# Minibinder Designs Against an Actinomycete Sigma-E Family Factor

The target was an RNA polymerase sigma-70 factor of the sigma-E family from Actinomycetes; the sequence used may be one domain of it.

Target sequence: MKTDRSSERTERDRQFAGFVAEKRGHMLHTARLLTAGDNHLAEDLVQTALTKLFVSWRAFQQAESPNAYIKRALFNALMDERRRIWRRFERPVAEVPEGPGVATGADADPELARALKELPPRMRAAVVFRFVHDMDVADTAVALGCSAGTVKSQTARALDKLRASLSPSATPLIPQGATR

Starting minibinder, 65 residues: DDDDDDEEIIKNASPVLLLNLLLIVDYLEDILDDDDISEEDRVEIRKMMKRPKKISSKVFDRLLS

The predicted pose of the binder on its target:
């Protein structure tokens, strides 16, 4: 008779493989937005998040909001990467950080990508979760690991920063290039 | 007819138009957080938000795709 542990591990691996097949594409889309179009970093974030989800698969399955849990894993991966970069700056190395040019899709708008990259990562994540993924304030707060009030303030400040980045030399409120 | 108009807006939208849509959505959501709003007004505001939310999400995706 096979052991229950062997069957449980096989069941987990099967569930995780199905999860990856179903969700990886959406996770990568989210990660590309969180990294302001840095595709290489986005791939790294997804891999980190998937590894953490696999290790903590049982906790993920019991999460009250699986979507917010996944977004939290991606956001934590981003913040971990930023701490790694900060440590390189703090050490006496004579190198500029490798910031590959924003590697967005072929037709990505460079002004928006730049403006998003200039946002602090919590502000960028708030905008992405609230407006691209249509998450409410409560789920966004879970994903960011902060209060609902902080989500609201981060969102408002993010929009103010985007306005400053896009308005002084940007297109008018009505697109001028509509008539090509 | 509204869907055709939306597709044209999404195709041509600039980052500035996206920003204005996000500001509108954020403003309307702030109104919904106010306990003084009647349920009738809440329903109407949520209805008003559907189109800007749909357009802004799709414009956001297009501009960064």

All structures and all changes in binding reported here were computed by a structure prediction model, with nothing measured in the lab.

## L22M

With L22M, this binder was predicted to grip the target better than the starting design did. Leu22 sat in the binder's second helix, against Phe131 and Leu159 of the target. Met22 lay against the same two residues. The substitution exchanged one nonpolar side chain for another, longer and more flexible, which may have settled more easily against this greasy surface. The listed contacts did not change, so they do not account for the gain. L22M was carried forward as the incumbent.

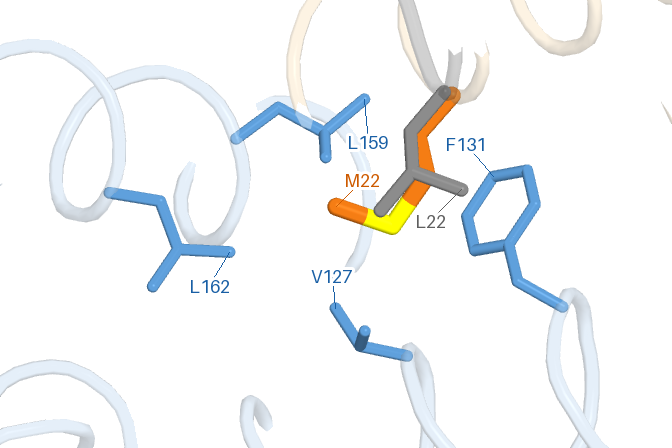
Close-up of L22M, with the old side chain in gray, the new one in orange and target residues Val127, Phe131, Leu159 and Leu162 in blue. Throughout, dashed lines are the polar contacts of just the one model drawn; the text follows the consensus of the predictions, so the two can differ.

## L18T

One would have expected the L18T variant, compared with the incumbent, to bind the target far more weakly. Leu18, also in the second helix, rested on the target's Leu112. The model could not place Thr18 with confidence, so no replacement contact can be described. Threonine is smaller than leucine and carries a hydroxyl, which probably made it a poorer partner for a purely nonpolar residue. The incumbent kept Leu18.

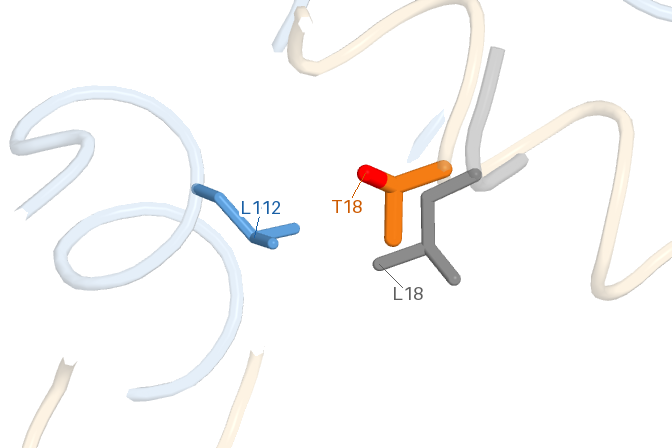
Close-up of L18T beside target residue Leu112.

## D26I + L63H

The next design was the incumbent carrying D26I and L63H, and it was predicted to fall far behind the incumbent in binding the target. Asp26, in the second helix, formed a salt bridge with the target's Arg130 and touched Leu159. Leu63, in the third helix, lay against the target's Asp109 and Leu112, while its backbone hydrogen-bonded to the backbone of Asp109. Neither Ile26 nor His63 was positioned confidently. Histidine is more polar than leucine and was likely a weaker match for Leu112, but the two substitutions came together and their costs cannot be separated. Both were dropped.

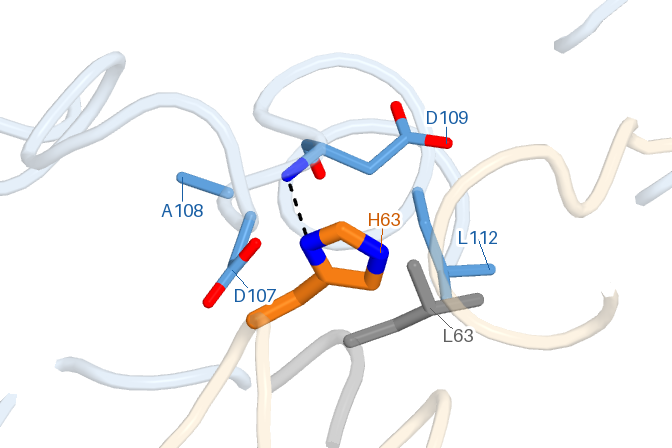
Close-up of L63H with target residues Asp107, Ala108, Asp109 and Leu112.

## L63I

Computed for L63I: far weaker binding to the target than the incumbent's. This was a small change on paper, from one nonpolar side chain to another of equal size. Ile63 still lay against the target's Asp109 and Leu112, and the backbone hydrogen bond to Asp109 remained. The contacts therefore do not explain the large drop. Isoleucine branches closer to the backbone than leucine does, so a difference in shape is one possible reason. Leu63 stayed in the incumbent.

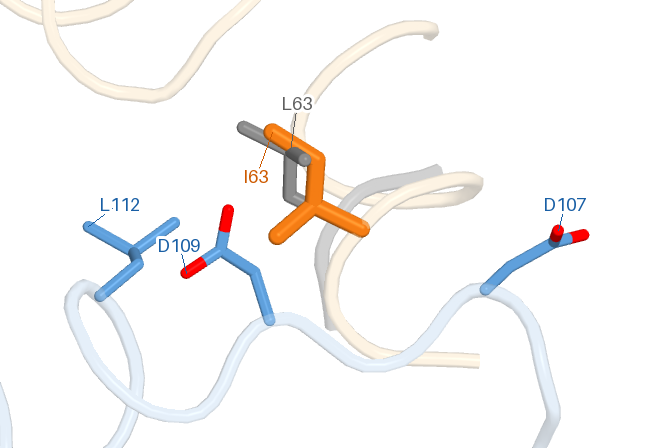
Close-up of L63I with target residues Asp107, Asp109 and Leu112.

## L63K

The L63K variant showed poorer predicted binding than the incumbent. Lys63 kept the backbone hydrogen bond to the target's Asp109 and still touched Asp109 and Leu112. Nearby, the binder's Arg62 gained a contact with the target's Asp107. No salt bridge appeared between Lys63 and Asp109, despite their opposite charges. Placing a charged side chain beside Leu112 may have carried a cost. That cannot be the whole story at this position, since nonpolar isoleucine had fared very badly there too. The incumbent was unchanged.

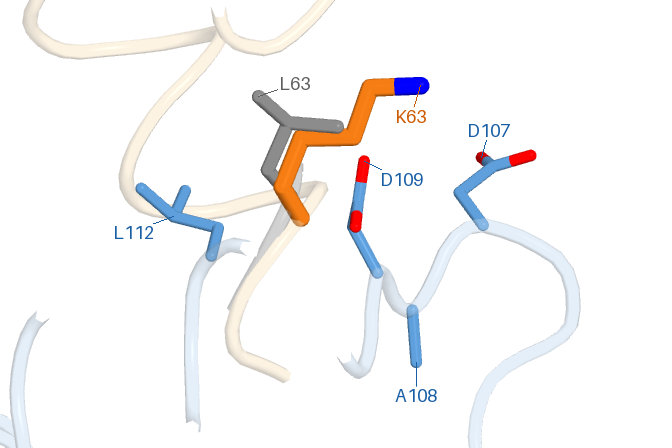
Close-up of L63K with target residues Asp107, Ala108, Asp109 and Leu112.

## V25W + K53T

With V25W and K53T, this binder was predicted to grip the target far worse than the incumbent. Val25, in the second helix, had rested on the target's Phe131. Lys53, in the third helix, had formed a salt bridge with the target's Asp134 and lain against it. Neither Trp25 nor Thr53 could be placed with confidence. Threonine has no charge to offer Asp134, which probably contributed to the loss. The much bulkier tryptophan may have mattered as much or more, and this pair does not say which. Val25 and Lys53 were retained.

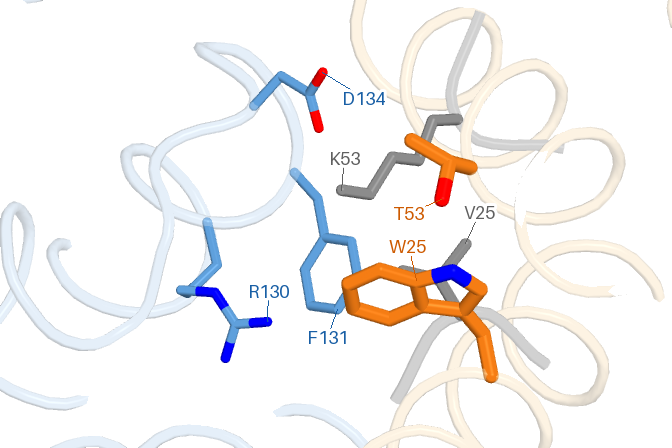
Close-up of K53T and V25W with target residues Arg130, Phe131 and Asp134.

## L23E + D36L

One would have expected the L23E + D36L variant, compared with the incumbent, to bind the target more tightly. Leu23, in the second helix, had touched the target's Leu159. Glu23 gave up that contact and formed a salt bridge with Arg163 instead. Two neighbors in the binder also gained: Leu19 now reached Leu159, and Asn20 hydrogen-bonded to Arg163. Residue 36, in a loop, made no lasting contact with the target either as aspartate or as leucine. A negative charge opposite Arg163 is a plausible source of the improvement, though the share due to Leu36 was not isolated. Both substitutions were carried forward.

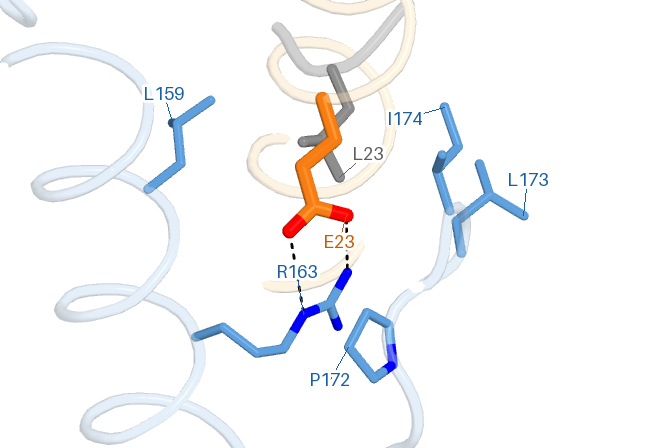
Close-up of L23E with target residues Leu159, Arg163, Pro172, Leu173 and Ile174.

## S56L

The incumbent was next given S56L, and this design was predicted to underperform it in binding the target. Ser56, in the third helix, had only grazed the target's Phe131. Leu56 made a fuller contact with that ring. Elsewhere, however, the binder's Leu19 lost its contact with Leu159, and Phe60 lost its contact with Leu112. The larger side chain may have gained its own contact at its neighbors' expense. Ser56 was kept.

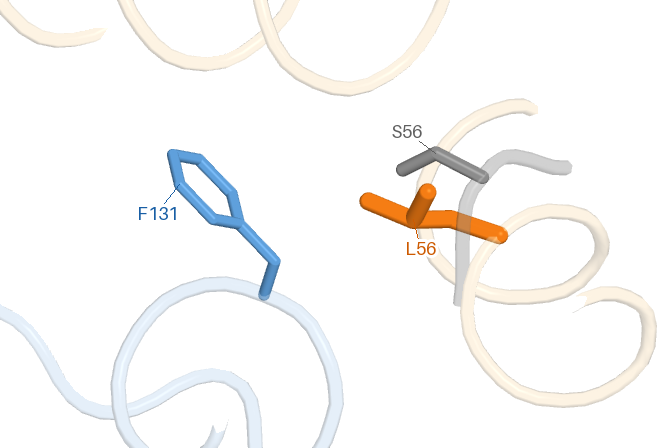
Close-up of S56L beside target residue Phe131.

## E23D

Computed for E23D: weaker binding to the target than the incumbent's. Asp23 preserved both the negative charge and the salt bridge with the target's Arg163. Around it, the binder's Leu19 exchanged Leu159 for Leu166, Pro15 lost Leu166, and Arg62 picked up Asp107. Aspartate is shorter than glutamate, so holding on to Arg163 may have required a less favorable arrangement nearby. Glu23 remained in the incumbent.

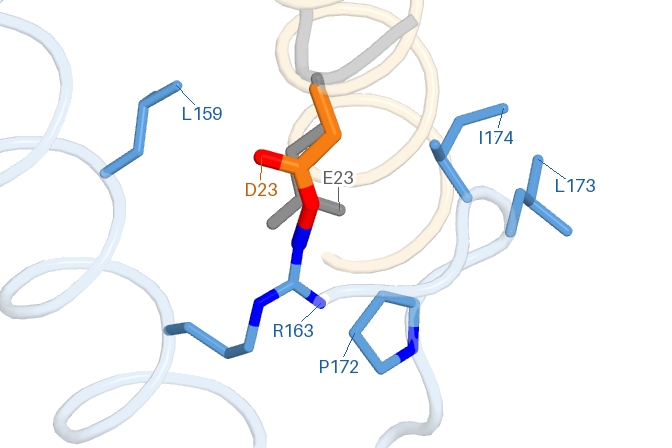
Close-up of E23D with target residues Leu159, Arg163, Pro172, Leu173 and Ile174.

## E23D + F60L

The E23D + F60L variant showed far poorer predicted binding than the incumbent. Asp23 again kept its salt bridge with the target's Arg163, but Asn20 lost its hydrogen bond to that residue. Phe60, in the third helix, had touched Leu112, Leu116, Val127, Phe131 and Val132 of the target; Leu60 kept only Val132. E23D alone had been predicted to cost less than this pair, which suggests that F60L added a penalty of its own. Leucine is smaller than phenylalanine and probably left much of this nonpolar surface uncovered. Neither substitution was adopted.

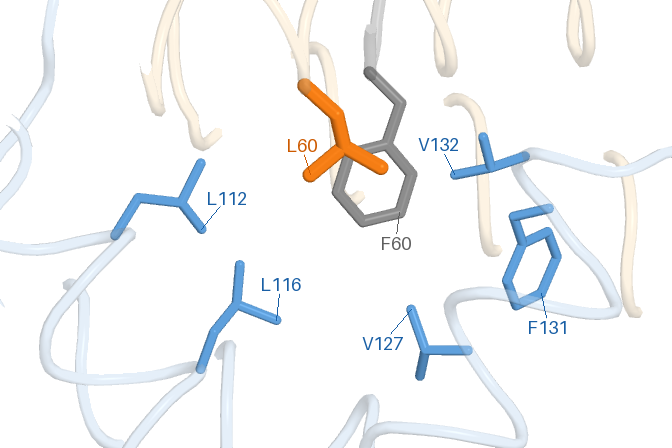
Close-up of F60L with target residues Leu112, Leu116, Val127, Phe131 and Val132.

## L18A + E23L

With L18A and E23L, this binder was predicted to grip the target far worse than the incumbent. Leu18 had by now been only skimming the target's Leu112, and Ala18 made no lasting contact at all. Leu23 gave up the salt bridge with Arg163 for contacts with Leu159 and Leu173. The binder also lost Asn20's hydrogen bond to Arg163, Asp26's salt bridge with Arg130 and Lys53's packing contact with Asp134. Removing the negative charge opposite Arg163 likely hurt, but the effect of the smaller residue at position 18 cannot be separated from it. The incumbent stood.

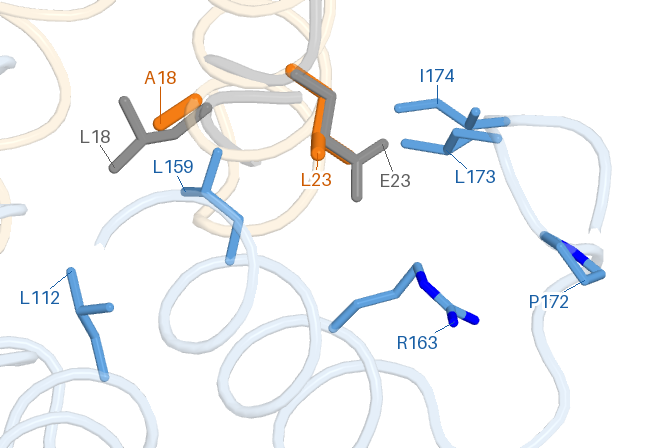
Close-up of E23L and L18A with target residues Leu112, Leu159, Arg163, Pro172, Leu173 and Ile174.

## F60Y + D61G

One would have expected the F60Y + D61G variant, compared with the incumbent, to bind the target more weakly. Tyr60 kept Leu116 and Val132 of the target and gained Leu33, but lost Leu112, Val127 and Phe131. Asp61, its neighbor in the third helix, had hydrogen-bonded to the target's His29; Gly61 made no lasting contact. Glycine has no side chain with which to replace that bond, a likely part of the loss. How much came from the tyrosine is unresolved. Phe60 and Asp61 stayed.

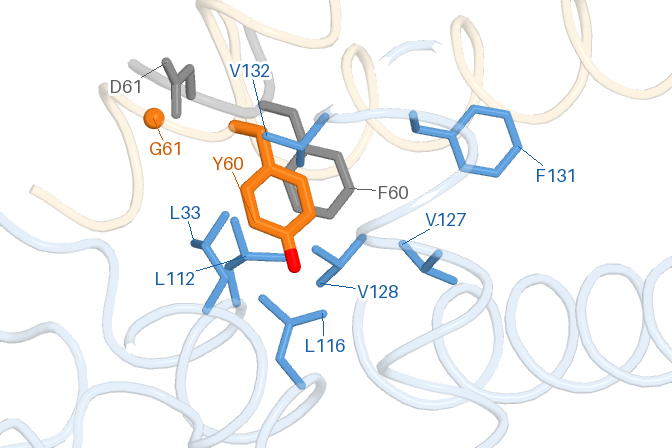
Close-up of F60Y and D61G with target residues Leu33, Leu112, Leu116, Val127, Val128, Phe131 and Val132.

## D26F + D61T

The incumbent was then given D26F and D61T, and this design was predicted to outperform it in binding the target. Asp26 had paired with the target's Arg130 and touched Leu159. Phe26 gave up the salt bridge but lay against Thr155, Ala156 and Leu159, while the binder's Glu29 still formed a salt bridge with Arg130. Thr61 kept the hydrogen bond to the target's His29 and also rested against it. Phe60 gained Leu33 but lost Leu112 and Phe131. The broad nonpolar ring of Phe26 may have suited its new surroundings, though the two substitutions were not tested apart. Both were carried forward.

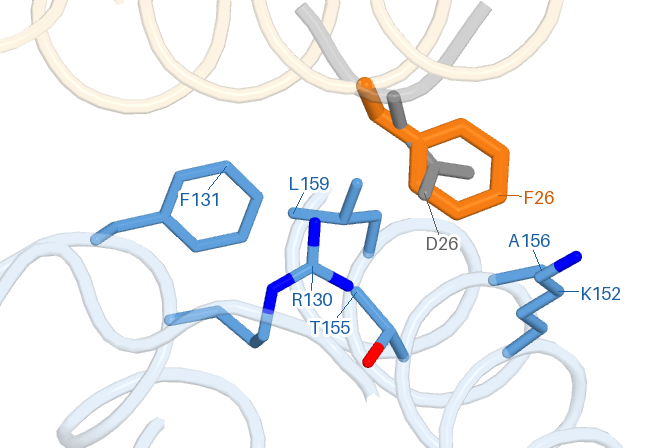
Close-up of D26F with target residues Arg130, Phe131, Lys152, Thr155, Ala156 and Leu159.

## P15G + S65G

Computed for P15G + S65G: weaker binding to the target than the incumbent's. Pro15, in the second helix, had lain against Asp109, Leu112 and Leu166 of the target. Gly15 merely brushed Asp109 and Leu166. At the binder's C-terminal end, Ser65 had formed a backbone-to-backbone hydrogen bond with Ala108, and Gly65 lost it. New contacts from Leu19 to Leu166, Phe60 to Phe131 and Arg62 to Asp107 did not offset the decline, and Phe60 lost Leu33. Glycine's lack of a side chain probably weakened the contact at position 15; the separate effect of S65G is unknown. Pro15 and Ser65 were kept.

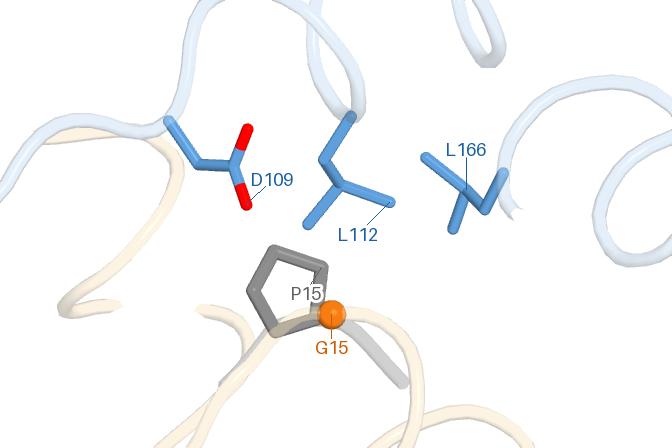
Close-up of P15G with target residues Asp109, Leu112 and Leu166.

## V59Y + F60M

The V59Y + F60M variant showed far poorer predicted binding than the incumbent. Val59, in the third helix, had made no lasting contact with the target. Tyr59 hydrogen-bonded to Asp109 and touched Leu112. Met60 kept Leu116 and Val132 but lost Phe60's contacts with Leu33 and Val127. Three neighboring interactions also disappeared: Thr61's hydrogen bond to His29, Leu63's backbone bond to Asp109 and Leu64's contact with Leu112. Bulky Tyr59 may have disturbed this stretch of helix, but the pair leaves its share of the loss open. Neither substitution was kept.

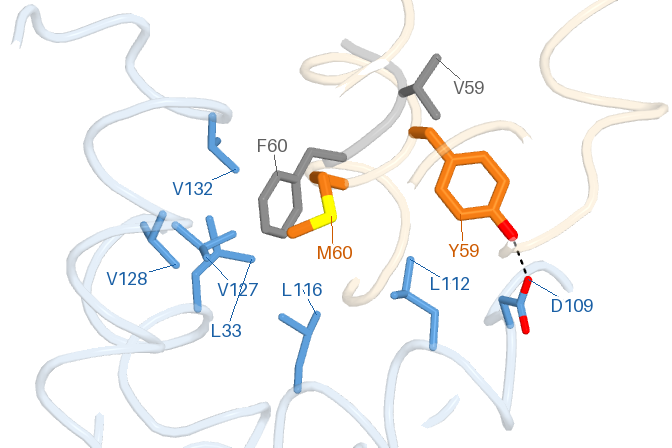
Close-up of F60M and V59Y with target residues Leu33, Asp109, Leu112, Leu116, Val127, Val128 and Val132.

## Final design

The best design overall was the one that joined D26F + D61T to the earlier L22M and L23E + D36L. Its predicted binding was far better than that of the starting design, and its interface was modelled with confidence.

Final binder sequence: DDDDDDEEIIKNASPVLLLNLMEIVFYLEDILDDDLISEEDRVEIRKMMKRPKKISSKVFTRLLS

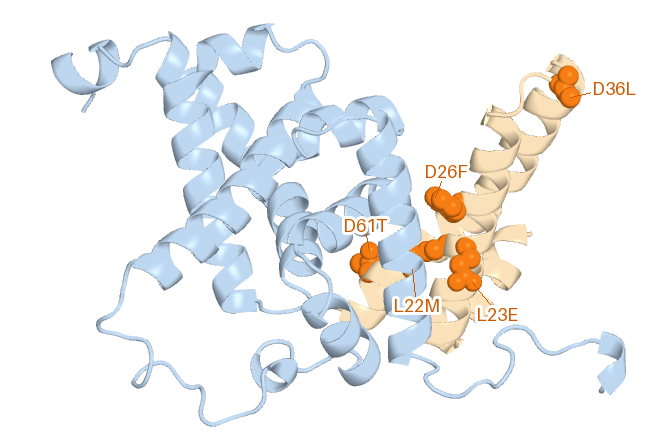
The whole final complex, with the target in pale blue, the binder in pale orange and the side chains that differ from the start as orange spheres.

## What this target wants from a binder

The predictions favored a nonpolar core flanked by well-placed charges. In the third helix, they favored phenylalanine at position 60, facing Leu33, Leu116, Val127 and Val132 of the target. Leucine, tyrosine and methionine all did worse there, though always alongside another substitution. Position 63 favored leucine specifically: isoleucine and lysine each lost ground alone, even with their contacts intact.

In the second helix, leucine was favored at position 18, where threonine alone was costly. Methionine was preferred to leucine at position 22. Phenylalanine at 26 belonged to a successful pair, but isoleucine there belonged to a failed one, so a nonpolar residue at that position is no guarantee.

Among the charges, glutamate at 23 suited the target's Arg163 better than the shorter aspartate did. Lysine at 53 faced Asp134, and losing it coincided with a large drop, although V25W was present too. Glu29 and Asp33 formed salt bridges with Arg130 and Lys152; neither was varied, so their importance is inferred from contacts alone. At position 61, a side chain able to hydrogen-bond to His29 looked useful, with aspartate and threonine both serving.

The predictions advised against trimming the nonpolar contacts, enlarging Ser56, or placing glycine at 15 and 65 together. They also cautioned against counting contacts as proof of improvement: S56L and V59Y each brought new ones in designs that were predicted to bind more weakly.